Mutating a minibinder against a nematode protein-disulfide reductase

The target is a protein-disulfide reductase from a nematode, possibly one domain of a larger protein. The surface that the binder covers is built from helices and loops, and it combines a tryptophan and several prolines with polar and charged side chains.

Target sequence: MSELLAGTKLINQDSEELDAGEHLKGKVVGLYFSASWCPPCRQFTPKLTRFFDEIRKKHPEFEVVFVSRDREDGDLREYFLEHMGAWTAIPFGTPRIQELLEQYEVKTIPSMRIVKPNGDVVVQDARTEIQDKGNDPEALWEEWLAFYD

The binder is a helical minibinder of 78 residues, which starts as: GGNDSDLKGFTPEQERLFYRIFSAKYDAGQERHLDKMEANGQSEKDPAAFKAVKAAIYQVFLKVWKEALAEVRRRAAQ

Backbone model:
């Protein structure tokens, strides 16, 4: 994602702006497509947060980018700041949000992809894998890295 | 309905089965509903239709949640 999102701004939990190209360099990136109005997203987000926190203890290169389908900035920010882990988001109103939804053919949410720096998909359905195998985070991480190169 | 308290008493294996069934049914149901709404001139991208889209997605969620619970409970009774 560092290559595909170069020039795009991200925000973190402290509301600091980050350059995606620089911030995501060397990271294993999960694109998390979600929205505050989506009940199954609200059910999944805590599971993703627990998985993220566990992985980050040994693998600080794991990063998540929240790609929101919220219709208002306030909804995006409230959901991100109050219900998500210490990862990043694409700011509301950024055209790249819609471009990513189209590029990855995201029809349903919550959806999550593990992607390479150029945007190639390593794990198509990371949501289901976290739901099924997230209780053993290190084993799941090793499976993902086997495909990552 | 629709929260983790509904899974009270499930073993870890039953909980994984529930989420597997729920996720498959929810993805299929959400996609079918959104495709039908788009065919009728409604879309979640359309501001005028957004309230209806939210309500419809919530109903798909509730329906599928209940179906997944029933299926896990049915298998546990066998």

Every structure, contact and effect on binding described here comes from a computational prediction, and none has been measured. Each step mutates the current lead, meaning the best design so far, and its mutations are carried forward only if the variant takes over that role.

Step 1 makes D27I in the binder's first helix. The starting design has no reliable placement on the target, so the aspartate has no known partner. The variant is a poorer predicted binder. It cannot be placed reliably either, which leaves no contacts to explain the result.

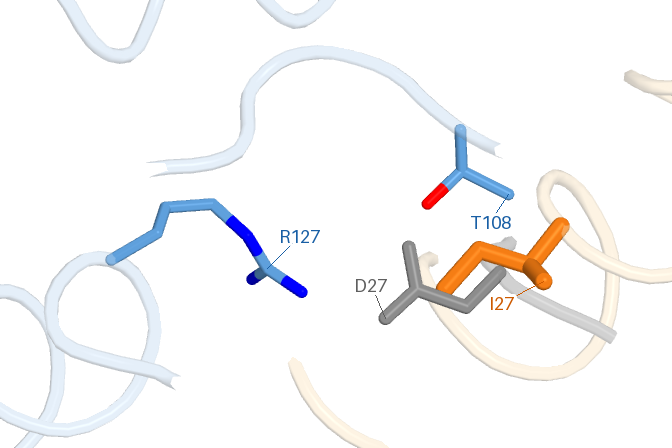
Binder mutation D27I near target T108 and R127, with the old side chain gray, the new one orange and target residues blue. Only one of the repeated predictions is pictured each time, with dashes for its possible hydrogen bonds; the description keeps to bonds found in a majority of the models.

Step 2 makes H33Q, also in the first helix of the starting design, where the histidine has no assignable contacts. The modelled interface improves greatly, and this variant becomes the current lead. The binder now takes up a defined position, yet Q33 makes no consistent contact with the target. The benefit may be indirect, perhaps through the binder's own fold.

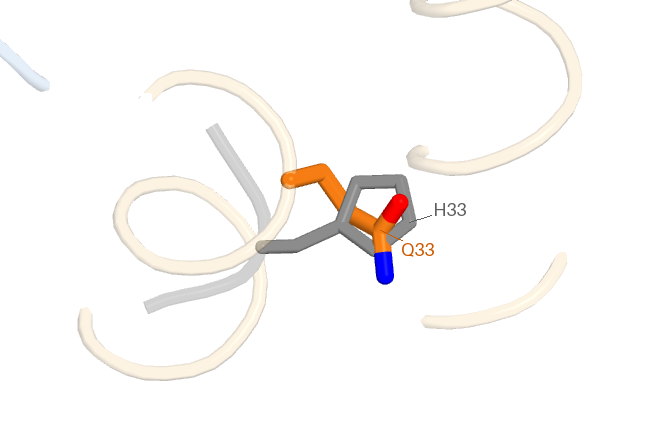
Binder mutation H33Q, with no target residue close enough to draw.

Step 3 makes F61Y in the second helix, where the phenylalanine rests on target P39 and P40. The mutation is predicted to destabilize the complex severely. Although it adds only a hydroxyl group, the binder loses its defined position, and no contacts remain to show why.

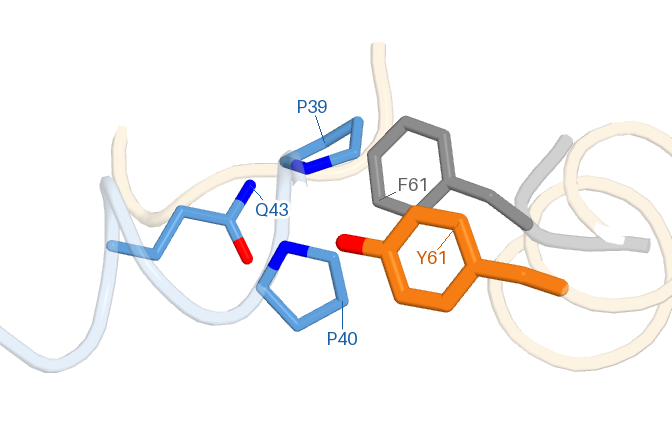
F61Y, overlaid on the lead's pose, with target P39, P40 and Q43.

Step 4 makes D35W+F50L. Binder D35 forms a salt bridge with target K107, while F50 lies against target W37 and R71. The pair is predicted to weaken binding greatly, and the variant has no dependable placement. Removing a charge pair and an aromatic contact could each be costly, but this step cannot separate them.

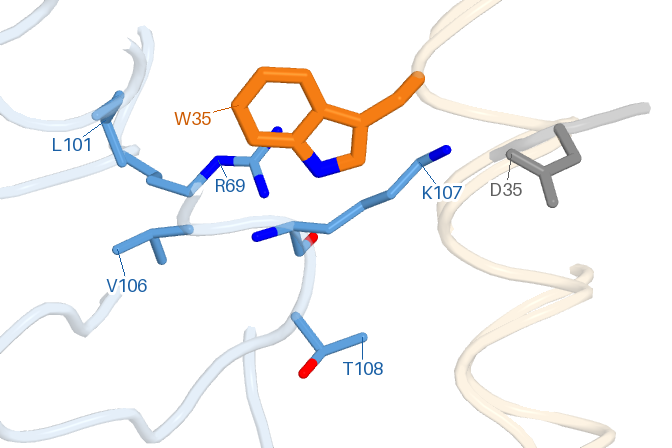
D35W, overlaid on the lead's pose, with target R69, L101, V106, K107 and T108.

Step 5 makes D27Y+L34I+D35F+F50A. Binder D27 and D35 pair with target R127 and K107 respectively, L34 grazes target R69 and K107, and F50 covers target W37 and R71. The variant is a much poorer predicted binder, with no settled position. It plausibly suffers from losing acids that face basic residues, as well as the ring at position 50, though no single mutation can be blamed.

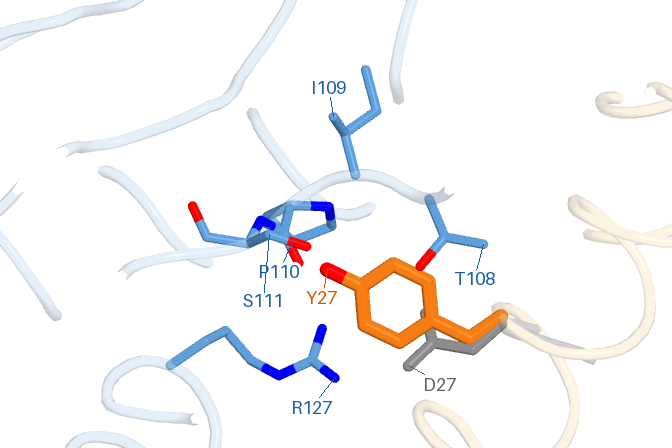
D27Y, overlaid on the lead's pose, with target T108, I109, P110, S111 and R127.

Step 6 makes Y19W, enlarging a first-helix ring that leans on target K47. This is predicted to be very harmful, and the binder can no longer be placed with confidence. The bulkier indole may be hard to accommodate in this particular lead, but there are no contacts to confirm it.

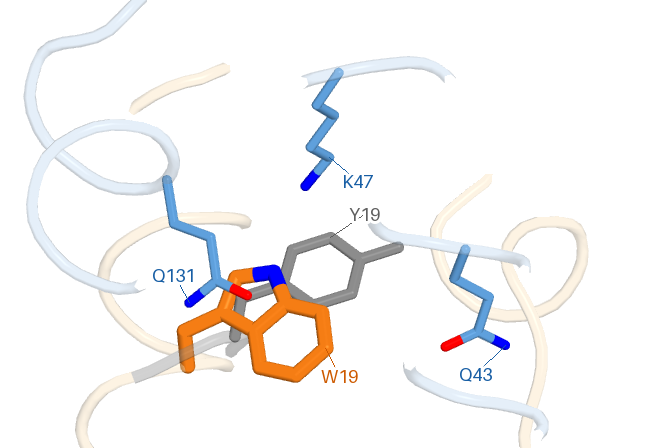
Y19W, overlaid on the lead's pose, with target Q43, K47 and Q131.

Step 7 makes D4E in the binder's N-terminal loop, where the aspartate has no lasting contact with the target. The modelled interface deteriorates sharply, and the placement becomes uncertain. The contacts do not explain this. Such a large response to one extra methylene group suggests that the current lead's predicted pose is fragile.

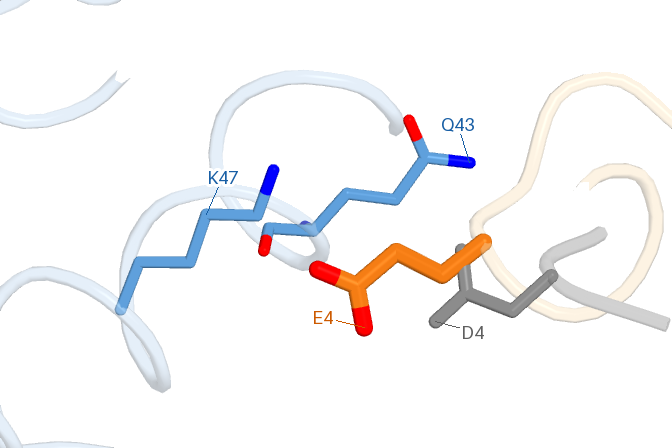
D4E, overlaid on the lead's pose, with target Q43 and K47.

Step 8 makes N3Y+Y19D+R20H+K54L. Binder N3 brushes target Q43, Y19 leans on target K47, R20 forms a salt bridge with target D132, and K54 lies along target W37. The set is predicted to weaken binding. Y3 now meets target Q43 and hydrogen-bonds to K47, while D19 pairs with that same lysine and touches target Q131. H20 hydrogen-bonds to target D132, L54 stays on target W37, and binder E44 gains a backbone hydrogen bond to target R71. Losing the arginine's salt bridge or the ring at position 19 may outweigh these gains, so new contacts alone do not guarantee a better design.

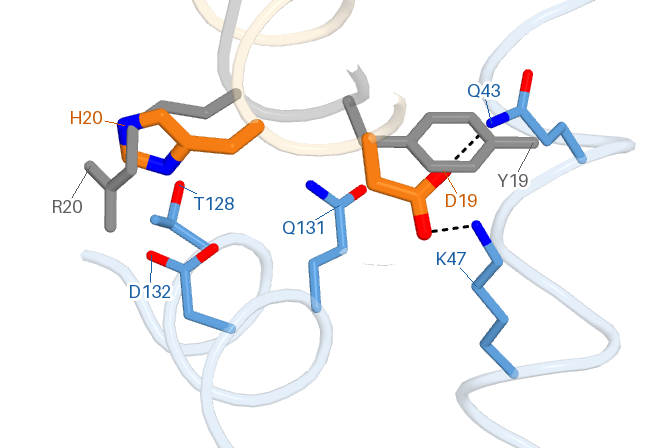
Y19D+R20H with target Q43, K47, T128, Q131 and D132.

Step 9 makes R16H+F22D+E38L+F61D. Binder R16 touches target D132, E38 just reaches target K107, F22 sits on target P40, and F61 spans target P39 and P40. The combination is predicted to destabilize the complex greatly, leaving no reliable pose. A likely contributor is the replacement of aromatic rings with carboxylates, which are costly to remove from water and find no hydrogen-bond donor in proline.

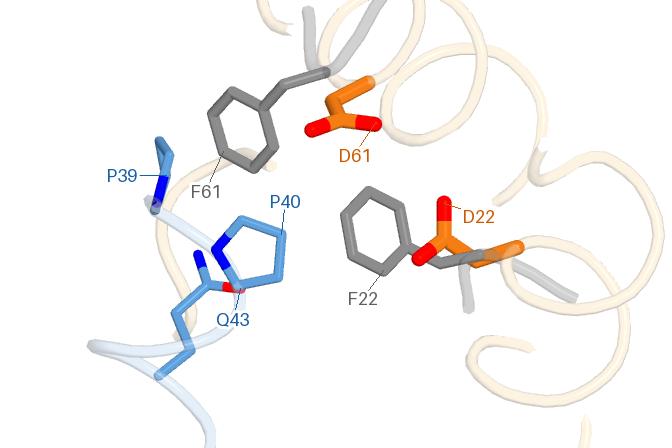
F22D+F61D, overlaid on the lead's pose, with target P39, P40 and Q43.

Step 10 makes E31A, trimming a glutamate that lies against target K107. The mutation is predicted to weaken binding markedly, and the binder's position becomes undefined. Alanine favors helices, but it is probably too short to preserve the contact with the lysine.

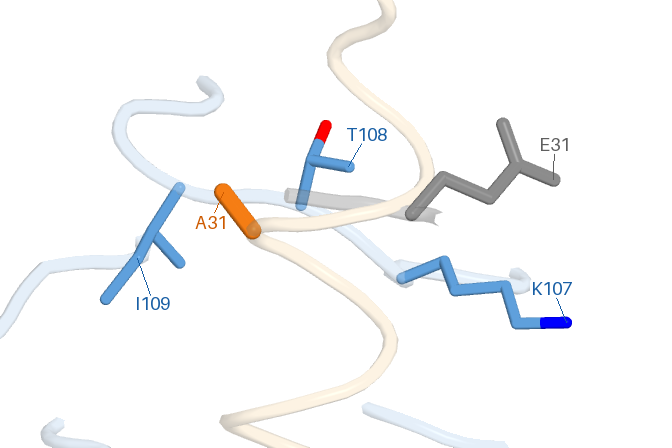
E31A, overlaid on the lead's pose, with target K107, T108 and I109.

Step 11 makes E44D in the loop between the binder's helices, where the glutamate forms a salt bridge with target R69. The change is predicted to be harmful. D44 keeps that bridge and adds a backbone hydrogen bond to target R71, so the contacts show no obvious loss. Perhaps the shorter side chain makes the loop strain to reach its partner.

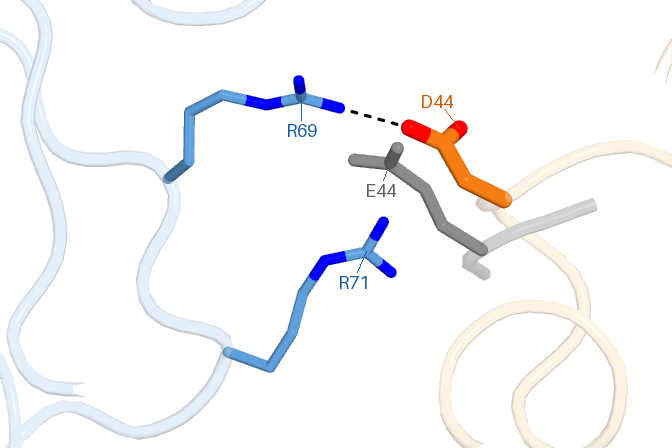
E44D with target R69 and R71.

Step 12 makes S23D+D27F+D35E+K54Y. Binder S23 hydrogen-bonds to target Q131, D27 and D35 pair with target R127 and K107, and K54 rests on target W37. The modelled interface deteriorates substantially. D23 takes over the bridge to target R127, F27 lies against target T108, P110 and R127, and Y54 both touches and hydrogen-bonds to target W37. Binder Y19 shifts from target K47 to Q131, and binder E44 gains a bridge to target R71. However, E35 has no steady partner and binder F50 leaves target W37. The new rings may shift the binder at the expense of existing contacts.

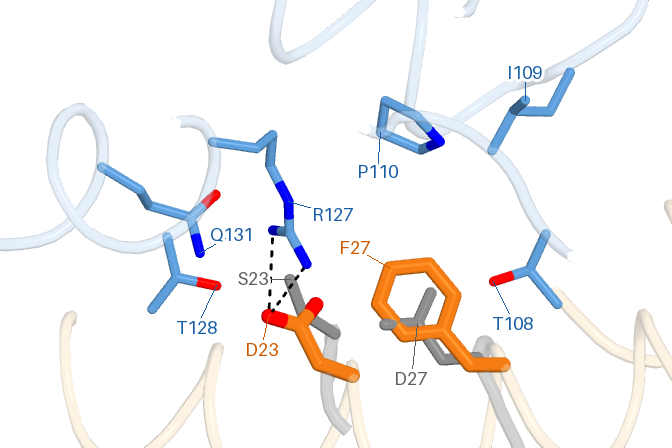
S23D+D27F with target T108, I109, P110, R127, T128 and Q131.

Step 13 makes Q30E. The glutamine sits against target T108 and hydrogen-bonds to the backbone of target I109. The variant is a far poorer predicted binder and has no trustworthy placement. Glutamate has nearly the same shape, but it carries a charge and lacks the amide's hydrogen-bond donor. A charge held so close to the target backbone is probably unfavorable.

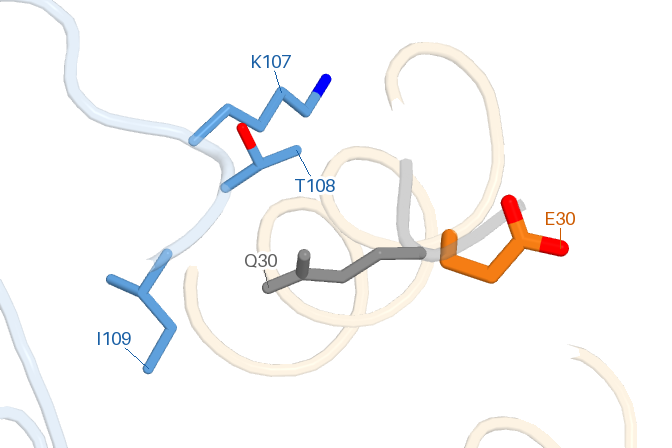
Q30E, overlaid on the lead's pose, with target K107, T108 and I109.

Step 14 makes F22A+E44D, changing the ring that sits on target P40 and the acid that pairs with target R69. The pair is predicted to be very harmful, and no defined pose survives. E44D alone costs less in step 11, which suggests that stripping the ring from the proline adds to the damage.

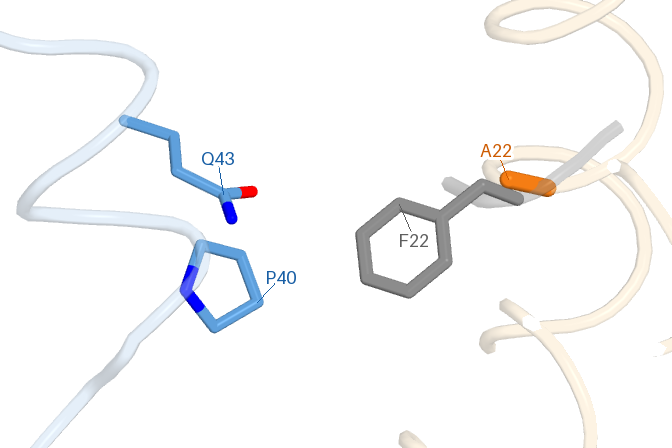
F22A, overlaid on the lead's pose, with target P40 and Q43.

Step 15 makes D4E+K45D+V53L+F61Y. Binder D4 and V53 have no regular target partners, K45 grazes target R71, and F61 rests on target P39 and P40. The set is predicted to strengthen binding, and all four mutations join H33Q in the current lead. D45 forms a salt bridge with target R71, and Y61 keeps both prolines while hydrogen-bonding to target Q43. E4 lightly touches target Q43 and K47, L53 remains without a partner, and binder D27 gains contact with target T108.

Reversing the charge beside an arginine is an appealing explanation, but K45D is not tested alone. D4E and F61Y are each predicted to be very harmful as single mutations, so their effects evidently depend on the surrounding sequence.

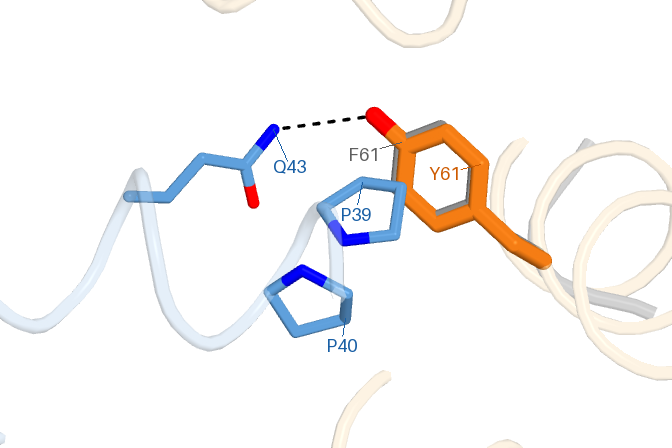
F61Y with target P39, P40 and Q43.

Step 16 makes Q30M+L34W+L53V+A70E. Binder Q30 contacts target T108 and the I109 backbone, L34 skims target R69 and K107, and neither L53 nor A70 engages the target steadily. Predicted binding is about unchanged, so the current lead stays. M30 nestles against target W37, T108 and I109, and W34 meets target W37 and R69. Binder E4 and E44 gain salt bridges to target K47 and R71 respectively. These gains may offset the lost hydrogen bond. Together with step 13, this hints that neutrality matters more at position 30 than the amide itself.

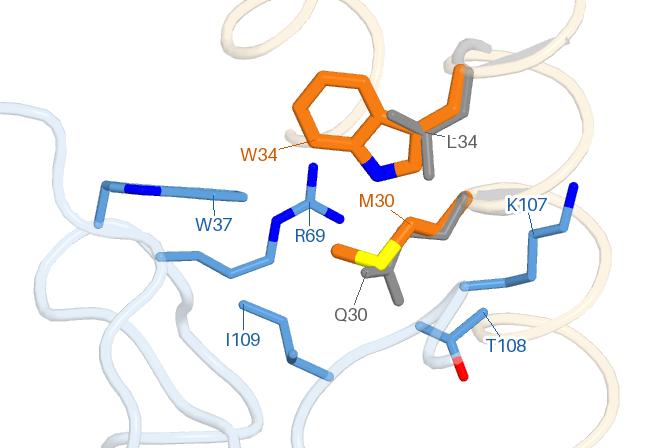
Q30M+L34W with target W37, R69, K107, T108 and I109.

Step 17 makes K66A at a second-helix position with no persistent target contact. The mutation is predicted to be harmless but offers no clear gain, and it is not kept. A66 has no target partner either. Elsewhere, binder E31 loses its salt bridge with target K107, which suggests that this lead can spare that charge pair.

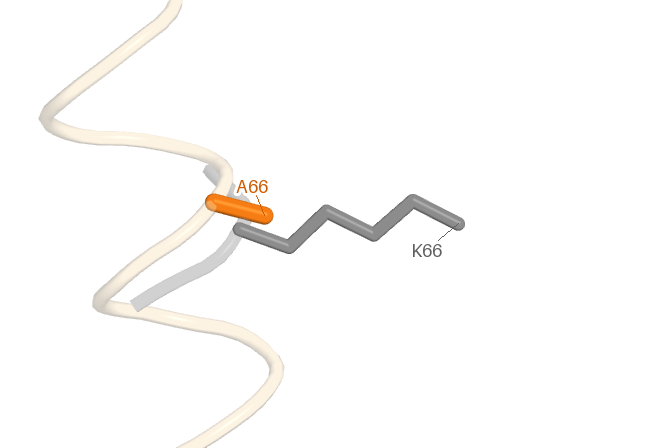
K66A, with no target residue close enough to draw.

Step 18 makes Y19W+S23F. In the current lead, Y19 only brushes target Q43, K47 and Q131, and S23 just reaches target R127 and Q131. The pair is predicted to stabilize the complex, and both mutations are carried forward. W19 settles against target Q43 and Q131, while F23 reaches target P40, P110 and R127. The larger rings plausibly turn glancing contacts into closer packing. Y19W fares very differently in step 6, but both its partner mutation and the lead differ here, so neither ring can take sole credit.

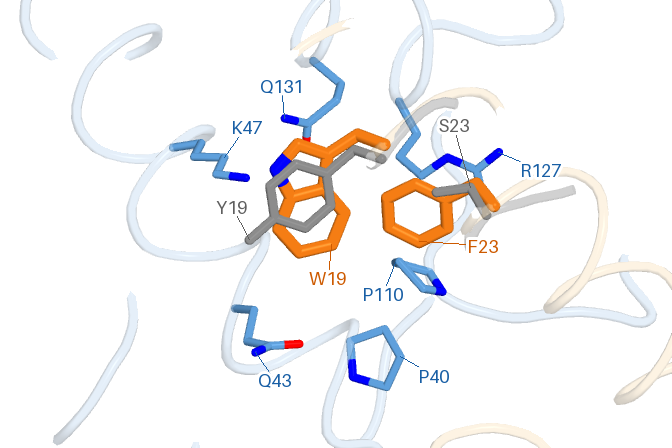
Y19W+S23F with target P40, Q43, K47, P110, R127 and Q131.

Step 19 makes N3D+Q14D+F23S+L34I. Binder N3 and Q14 have no stable target contacts, F23 lies on target P40, P110 and R127, and L34 touches target K107. The variant is about as good a predicted binder as the current lead, which is retained. D3 and D14 find no partners, I34 stays on target K107, and S23 hydrogen-bonds to target Q131, which binder W19 no longer touches. That hydrogen bond may compensate for the lost packing, so phenylalanine at position 23 does not appear essential.

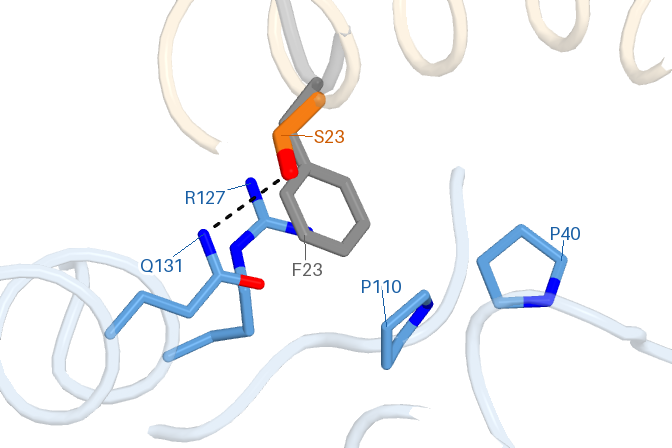
F23S with target P40, P110, R127 and Q131.

The best design overall comes from step 18 and carries D4E+Y19W+S23F+H33Q+K45D+V53L+F61Y. It is a far better predicted binder than the starting design, and its interface is modelled with confidence.

Final sequence: GGNESDLKGFTPEQERLFWRIFFAKYDAGQERQLDKMEANGQSEDDPAAFKALKAAIYQVYLKVWKEALAEVRRRAAQ

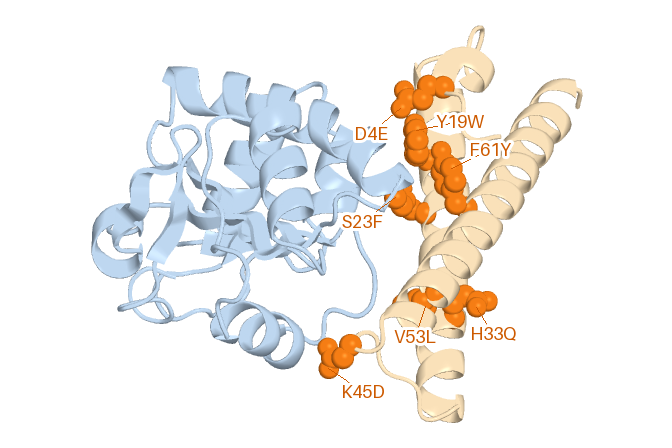
The whole final complex, with the target pale blue, the binder pale orange and the side chains that differ from the start as orange spheres.

The predictions favor a binder that covers this target's nonpolar patch with aromatic rings. Binder F22, Y26, Y58 and Y61 lie over the target's P39 and P40 pair, while F50 and the long side chain of K54 rest on target W37. Binder W19 and W65 extend the packing to target Q43. Of these binder positions, 26, 58 and 65 are never mutated, so their roles rest on the modelled contacts alone. Position 23 accommodates phenylalanine or serine, and position 30 appears to suit a neutral side chain, glutamine or perhaps methionine, against target T108 and I109.

Around that patch, the predictions favor complementary charges. Binder D27 faces target R127, E31 and D35 face target K107, and E44 and D45 face target R69 and R71, with glutamate preferred to aspartate at position 44. Binder R20 supplies the positive partner for target D132. The predictions disfavor designs that put acids against the prolines or at position 30, shrink the rings at 22 or 50, cut E31 back to alanine, or trade the acids at 27 and 35 for hydrophobic groups. They also favor glutamine over histidine at binder position 33, even though it makes no steady contact with the target.